# Shaping a nanobody against a Tahibacter monooxygenase family protein

The target is an antibiotic biosynthesis monooxygenase family protein from Tahibacter, possibly a single domain of it.

Target sequence: MSADGEIHITIWEFQVPEEHREAFEKHYGPNGTWAALFRRGEGHLGTSLLRNTDAPGRYFTIDRWQSESHYAAFRQAYATQYQAIDQICEELTAGEHHIGTFIDIQ

Starting nanobody: EVQLVESGGGLVQAGGSLRLSCAASGSISSNGFLGWYRQAPGKQRVVVASIMDGGPPAYSNSVKGRFTISRDNAKNTVYLQMNSLKPEDTAVYYCWLHDGPGDEYWGQGTQVTVSS

Predicted complex (target, then binder):
């Protein structure tokens, strides 16, 4: 077992105009562009996309990493790709808010 | 080490089409992250399109519906089909490949000029 047992979670919230929701879900879902990029990072454990049932157009993404160090290394190693996808995908959203980073308490 | 060579640029009238090719030499992973960027005179280099295994192709808003990115793994080549070209598409187009952490490669660029 690795000594890095504290699962690191990042959560983002998005506001998505109706005309962009289909494309947004395609890119941000677990089989989308972001998930495909994240899977290249060592220690990535999965991506969830949540649609708010009471407020259409509000979404959360939840990304799980084996540790904070794994996430930091990914951000350094894939910075150019991250920026490219971010540039393309920011056109889909009206707002983006970093909710925070968390440790999954056992 | 990987070298990327773009081809297929040129002069074309508005409304026309061009197909850019980017051939990679050397050893690369078949699941590499590939893309096209462009740089218009006096402007920053910006992403146009990208493709990677396990995800859909992604396009900047300015080219959606007009440009198509594709790859041929057998030929180690990525393509950009550019239809309905506009004068604002005039730029040097660069092929780009990320083949793993720290392994990022750029081509030397190919000029695309769209006249009205």
């Amino acid at each position: 077992m690795s000594a890095d047992g504290e699962i690191h979670i990042t959560i983002w919230e998005f506001q998505v105009p109706e005309e962009h929701r289909e494309a947004f879900e395609k890119h941000y879902g677990p089989n989308g562009t972001w998930a495909a990029l994240f899977r290249r990072g060592e220690g990535h454990l999965g991506t969830s996309l949540l649609r708010n049932t009471d407020a259409p157009g509000r979404y959360f993404t939840i990304d799980r990493w084996q540790s904070e160090s794994h996430y930091a290394a990914f951000r350094q190693a894939y910075a150019t790709q991250y920026q490219a996808i971010d540039q393309i995908c920011e056109e889909l959203t009206a707002g983006e808010h970093h909710i925070g980073t968390f440790i999954d308490i056992q | 080490e990987v070298q990327l060579v773009e081809s297929g640029g040129g002069l074309v009238q508005a409304g026309g089409s061009l197909r850019l090719s980017c051939a990679a030499s050397g050893s690369i992973s078949s699941n590499g992250f590939l893309g096209w960027y462009r740089q218009a005179p006096g402007k920053q280099r910006v992403v146009v399109a990208s493709i990677m295994d396990g995800g859909p192709p992604a396009y900047s808003n300015s080219v959606k519906g007009r440009f198509t990115i594709s790859r041929d793994n057998a030929k180690n080549t990525v393509y950009l089909q550019m239809n309905s070209l506009k004068p604002e598409d005039t730029a040097v187009y660069y092929c780009w490949l990320h083949d793993g952490p720290g392994d990022e490669y750029w081509g030397q660029g190919t000029q695309v000029t769209v006249s009205s």

The site is mostly helical. One side includes the target's Lys26, His27, Thr33, Ala36, Leu37, Arg39 and Arg40. The other runs from Ala77 to Leu92, with polar Thr80 and Gln81 and hydrophobic Ile85 and Ile88. The nanobody meets it with its CDR loops and part of its framework.

All structures and outcomes here come from prediction, not measurement. Numbering is sequential along each chain, rather than by an antibody scheme. Swaps are always in the binder, and each trial is compared with the baseline, the best design so far.

## Trial 1

Glycine 32 to serine and phenylalanine 33 to methionine in CDR1, with glycine 55 to alanine in CDR2, outperform the starting design in silico.

Ser32 gains a backbone hydrogen bond to target Arg40, and Met33 takes over the ring's packing against target Gln81 and Ile85. Ala55 settles against target Thr33, although binder Gly54 loses its backbone bond to target Arg39. No swap can be credited alone, and all enter the baseline.

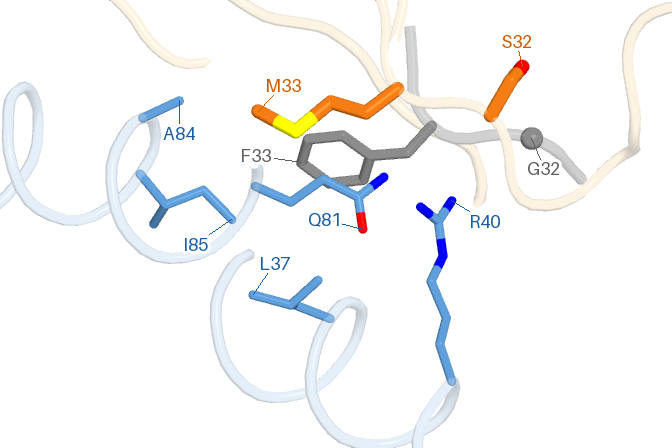
Binder phenylalanine 33 to methionine and glycine 32 to serine, with old side chains gray, new ones orange, and target residues including Arg40, Gln81 and Ile85 blue. These views use one predicted model apiece and draw its polar contacts as dashes; only those that persist from model to model count as bonds in the text.

## Trial 2

With glycine 54 to asparagine, proline 101 to leucine and glutamate 104 to threonine, the design is far less likely to bind, by the model.

In CDR3, Pro101 lies against target Ala77 and Tyr78, whereas Leu101 finds no lasting partner. Positions 54 and 104 stay marginal. Losing the proline's contact and rigidity is a plausible cause, though not an isolated one. The baseline stands.

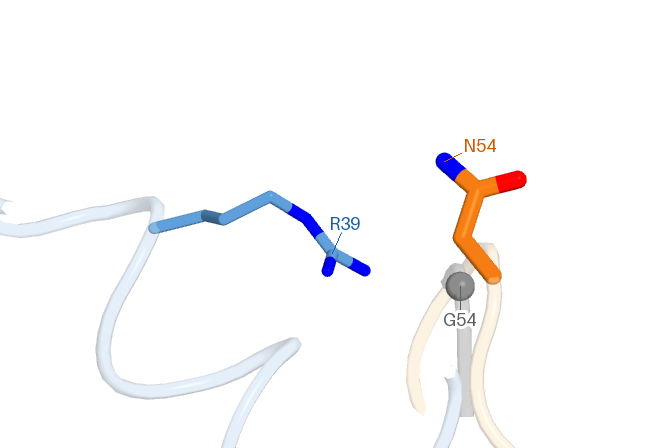
Binder glycine 54 to asparagine, beside target Arg39.

## Trial 3

Alanine 58 to leucine, in CDR2, outperforms the baseline in silico.

Alanine reaches only target Ile88, while leucine also meets His27 and Ile85. The longer side chain probably fills a largely hydrophobic space and shields it from water. Binder Asp53 also gains a backbone hydrogen bond to target Arg40. Leu58 is carried forward.

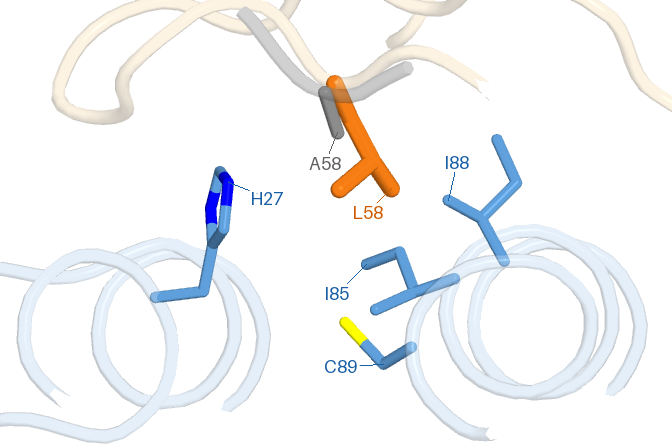
Binder alanine 58 to leucine, among target His27, Ile85, Ile88 and Cys89.

## Trial 4

Histidine 98 to aspartate, in CDR3, makes binding more likely, by the model.

Both residues hydrogen-bond to target Thr80 and Gln81. Aspartate gives up packing against Thr80 but adds a backbone bond to Gln81, and binder Asn31 now bonds to target Tyr78 and Gln81. A compact hydrogen-bond acceptor may let the loops fit this polar patch more closely. Asp98 joins the baseline.

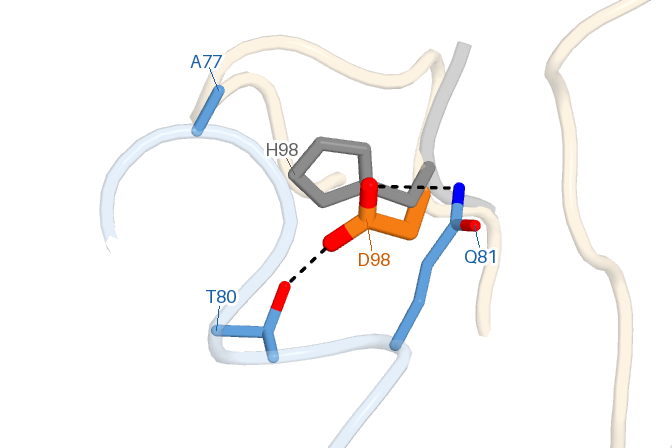
Binder histidine 98 to aspartate, with target Ala77, Thr80 and Gln81.

## Trial 5

Aspartate 99 to glutamine performs about as well as the baseline in silico.

Either CDR3 side chain only grazes target Gln81, so the charge here seems to matter little. Binder Glu104 slips away from target Thr80 without evident cost. The swap is not kept.

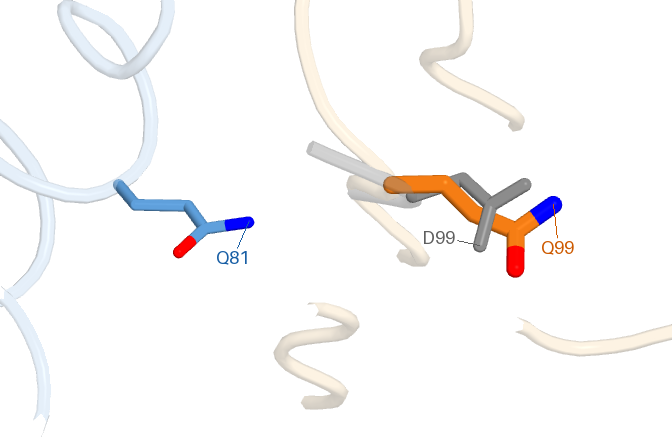
Binder aspartate 99 to glutamine, near target Gln81.

## Trial 6

Glutamate 104 to glutamine leaves the modelled likelihood of binding essentially unchanged.

The amide rests against target Thr80 as the similarly shaped carboxylate does, suggesting that this contact needs no negative charge. Glu104 stays.

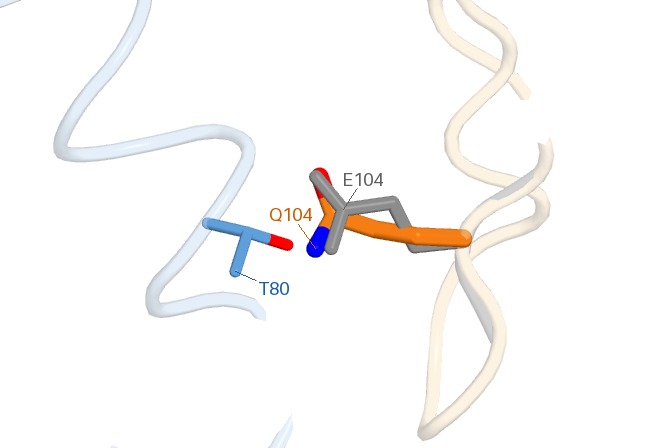
Binder glutamate 104 to glutamine, next to target Thr80.

## Trial 7

Aspartate 98 to phenylalanine underperforms in silico.

The ring lies against target Tyr78 and Gln81, but the aspartate's hydrogen bonds to Thr80 and Gln81 disappear, as do those from binder Asn31 to target Tyr78 and Gln81. Histidine and aspartate both offer polar atoms here, and nonpolar packing appears to be a poor substitute. Asp98 remains.

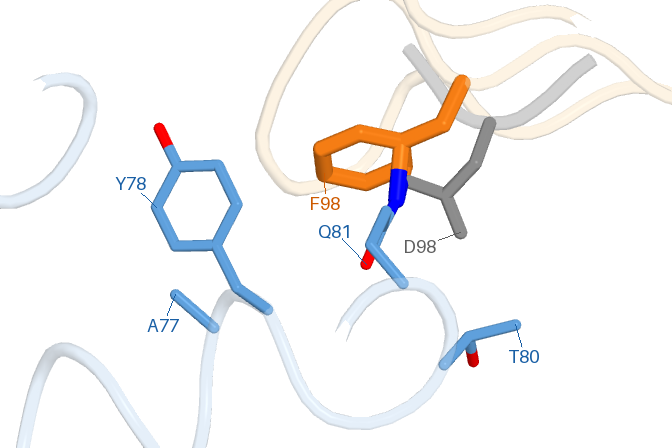
Binder aspartate 98 to phenylalanine, with target Tyr78, Thr80 and Gln81.

## Trial 8

Together, leucine 58 to glycine, tryptophan 96 to tyrosine and glycine 100 to arginine underperform by a wide margin in silico.

Glycine largely vacates the space among target His27, Ile85, Ile88 and Cys89. Tyr96 keeps target Gln81 but trades Ala84 for Thr80, and Arg100 only brushes target Arg40 and Tyr78. Binder Asn31 loses contacts too. Given trial 3, the missing leucine is a likely contributor. All the swaps are dropped.

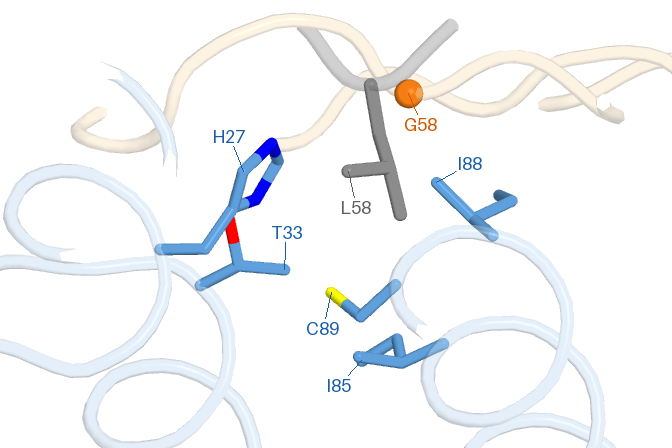
Binder leucine 58 to glycine, with target His27, Ile85, Ile88 and Cys89.

## Trial 9

Asparagine 31 to tryptophan, in CDR1, leaves the design about as likely to bind, by the model.

The asparagine's hydrogen bonds to target Tyr78 and Gln81 and its packing against Arg40 give way to a backbone bond to Arg40. Those bonds therefore look replaceable, which suggests that trials 4 and 7 turn more on position 98 itself. The baseline keeps Asn31.

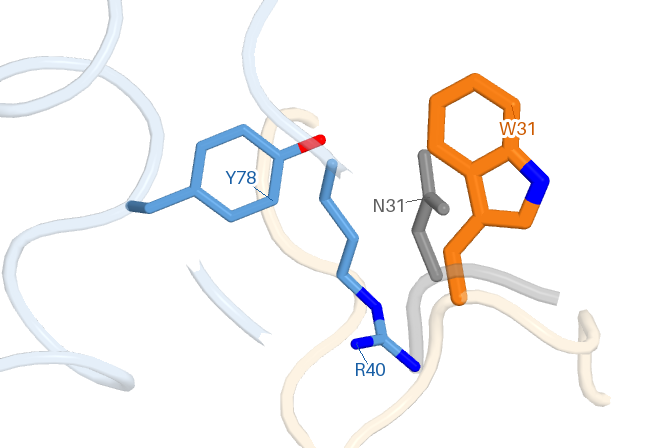
Binder asparagine 31 to tryptophan, beside target Arg40 and Tyr78.

## Trial 10

Serine 30 to alanine, alanine 55 to serine and glutamate 104 to tyrosine make binding much less likely, by the model.

Position 30 still skims target Arg40, position 55 still meets target Thr33, and position 104 still meets target Thr80. These contacts do not explain the drop, and the set is discarded.

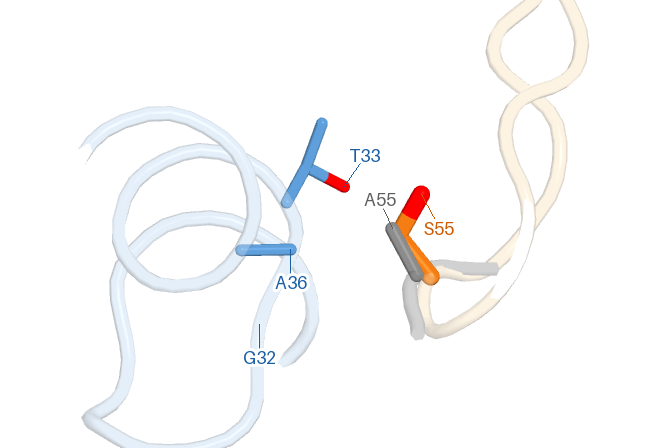
Binder alanine 55 to serine, near target Gly32, Thr33 and Ala36.

## Trial 11

The combination of proline 56 to lysine, tyrosine 59 to methionine and proline 101 to valine heavily underperforms in silico.

The variant cannot be placed reliably on the target, so its contacts are unknown. In the baseline, Pro56 sits against target Lys26, His27 and Gly32, Pro101 meets target Tyr78, and Tyr59 is peripheral. Removing prolines may loosen the loops, and Lys56 could be repelled by target Lys26, but both ideas are conjecture. Nothing is kept.

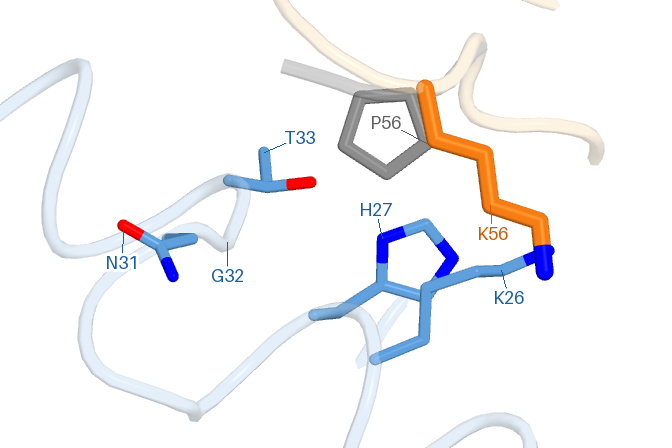
Binder proline 56 to lysine, laid onto the baseline's pose near target Lys26, His27 and Gly32.

## Trial 12

Asparagine 31 to serine roughly matches the baseline in silico.

Serine loses the bond to target Tyr78 but makes backbone hydrogen bonds to Arg40 and Gln81. With both a small and a large replacement tolerated, this position seems to work mainly through its backbone. Asn31 stays.

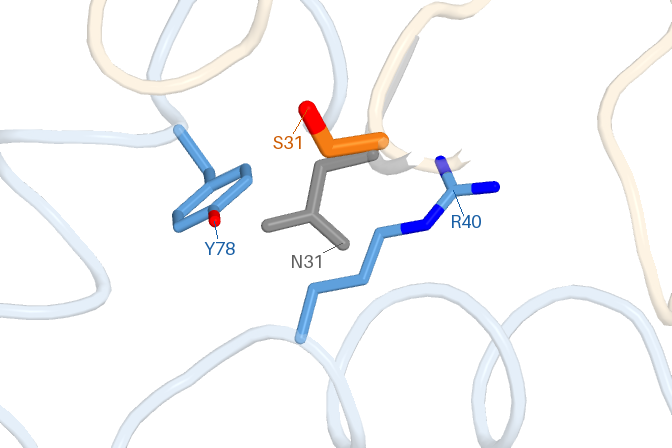
Binder asparagine 31 to serine, with target Arg40 and Tyr78.

## Trial 13

After methionine 52 to leucine, leucine 58 to histidine and glycine 102 to serine, the model rates binding far less likely.

Leu52 keeps target Ala36, Leu37 and Arg40 but loses Thr33. His58 retains the leucine's partners, and Ser102 adds hydrogen bonds to the target backbone from Ala77 to Ala79. Added bonds thus do not guarantee a better prediction. Burying polar histidine among isoleucines may be costly, though the cause is not isolated. The baseline holds.

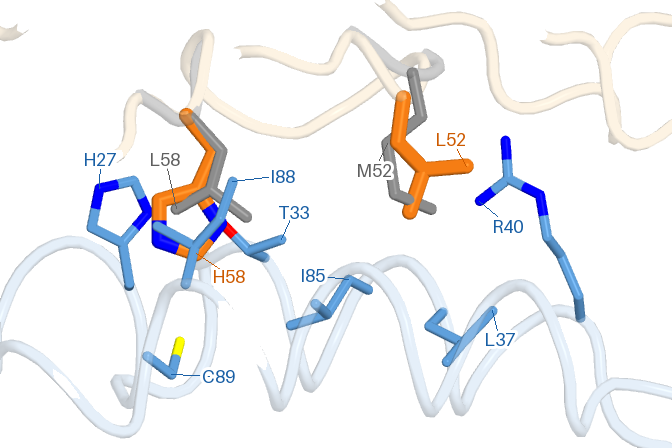
Binder leucine 58 to histidine and methionine 52 to leucine, with target residues including Leu37, Arg40, Ile85 and Ile88.

## Trial 14

Glycine 100 to threonine makes no appreciable difference in silico.

Where glycine has only faint contact, threonine presses against target Ala77 and Tyr78 and hydrogen-bonds to Gln81. Binder Pro101 loses its contact with Tyr78, however, so gain and loss may cancel. Gly100 is retained.

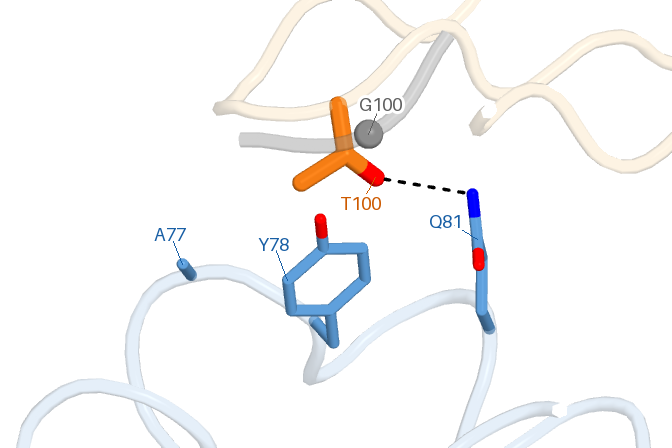
Binder glycine 100 to threonine, with target Ala77, Tyr78 and Gln81.

## Trial 15

With methionine 52 to leucine, aspartate 53 to methionine and proline 57 to serine, all in CDR2, binding is about as likely as before, by the model.

Leu52 again loses target Thr33, Met53 gains a backbone bond to target Arg40, and position 57 stays marginal beside target His27. Binder Asn31 loses its bond to target Tyr78. Leu52 is tolerated in this company, which shifts suspicion in trial 13 toward His58 or Ser102. None is adopted.

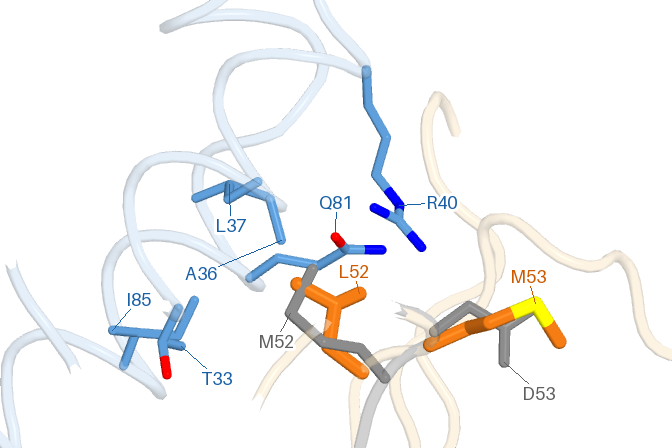
Binder methionine 52 to leucine and aspartate 53 to methionine, near target Ala36, Leu37 and Arg40.

## Trial 16

Asparagine 31 to tryptophan, tyrosine 59 to methionine and glycine 100 to glutamine together underperform in silico.

Trp31 contacts target Arg40 but loses Tyr78 and Gln81. Met59 stays on the fringe of target Ile88 and Glu91, and Gln100 has no stable partner. Binder Ser60 gains a hydrogen bond to target Glu91. Since Trp31 alone is neutral, the other swaps or their combination probably account for the decline. The baseline is unchanged.

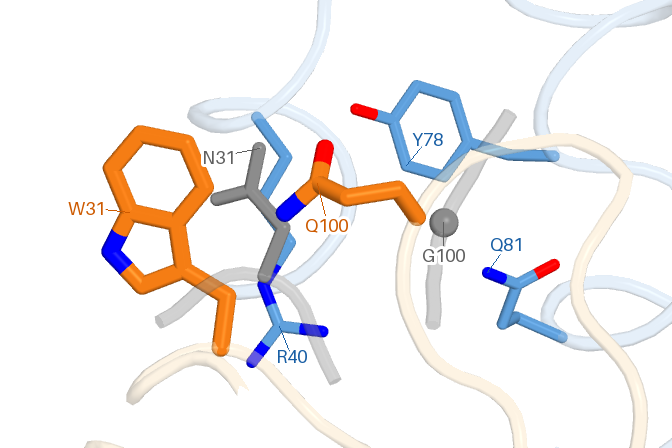
Binder asparagine 31 to tryptophan and glycine 100 to glutamine, with target Arg40, Tyr78 and Gln81.

## Trial 17

Glycine 54 to glutamate performs on a par with the baseline in silico.

Glutamate replaces glancing contacts with a salt bridge to target Arg39. Charge pairs at an interface's edge often yield little, perhaps here too, because water already satisfies both partners. Gly54 stays.

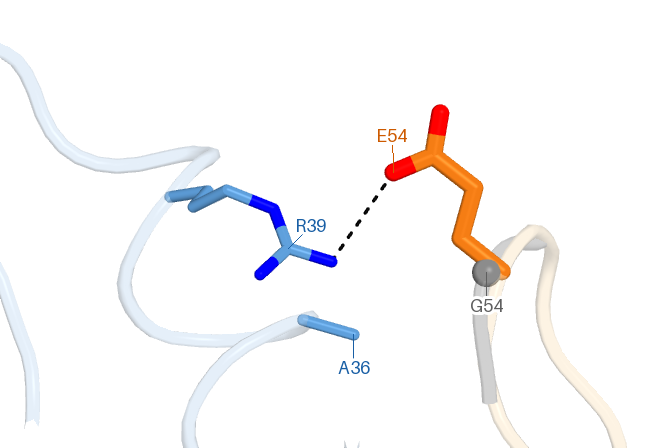
Binder glycine 54 to glutamate, with target Ala36 and Arg39.

## Trial 18

Methionine 33 to leucine, aspartate 99 to glutamine and proline 101 to tyrosine outperform the baseline in silico.

Leu33 preserves the packing against target Gln81 and Ile85, and Gln99 remains peripheral. Tyr101 keeps target Tyr78 and adds packing and a backbone-to-backbone hydrogen bond with Ala77. Proline has no amide hydrogen to donate, but leucine and valine also offer one and appear in poor designs, so the ring may matter. Binder Asp98 exchanges its bond to target Thr80 for packing, binder Asn31 gains packing against target Tyr78, and binder Glu104 leaves Thr80. Tyr101 is a plausible but unproven source of the gain. All the swaps are kept.

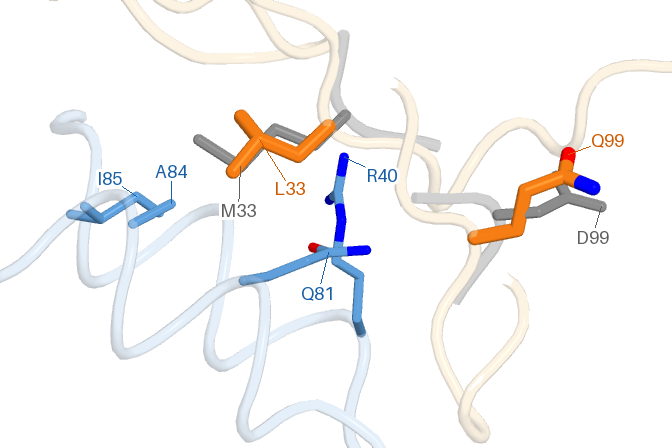
Binder methionine 33 to leucine and aspartate 99 to glutamine, with target Arg40, Gln81, Ala84 and Ile85.

## The resulting design

The design from trial 18 is the overall best. It far outperforms the start in silico, and its interface is predicted with confidence. It differs from the start by Ser32, Leu33, Ala55, Leu58, Asp98, Gln99 and Tyr101.

Final nanobody: EVQLVESGGGLVQAGGSLRLSCAASGSISSNSLLGWYRQAPGKQRVVVASIMDGAPPLYSNSVKGRFTISRDNAKNTVYLQMNSLKPEDTAVYYCWLDQGYGDEYWGQGTQVTVSS

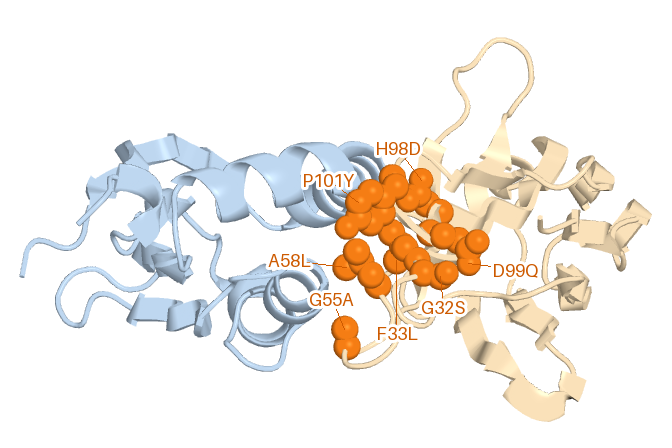
The whole complex, with the target pale blue, the binder pale orange and the side chains that differ from the start as orange spheres.

## What this target wants

The predictions most clearly favor leucine at binder position 58, against target His27, Ile85, Ile88 and Cys89, and a compact polar residue, aspartate, at 98, facing target Thr80 and Gln81. Single swaps support both.

Less directly, they favor a hydrophobic side chain at 33 against target Ile85, and tyrosine at 101 against target Ala77 and Tyr78. Binder positions 31 and 32 hold target Arg40 through backbone bonds. Met52, Ala55, Pro56 and Trp96 supply further packing, and framework Val47 and Asn61 meet target Gln87, Ile88 and Glu91, though none of these is tested alone.

The predictions argue against phenylalanine at 98 and, from combined swaps only, against glycine or histidine at 58, leucine or valine at 101, and lysine at 56. Adding a negative charge at 54, or removing one at 99 or 104, brings no predicted gain by itself.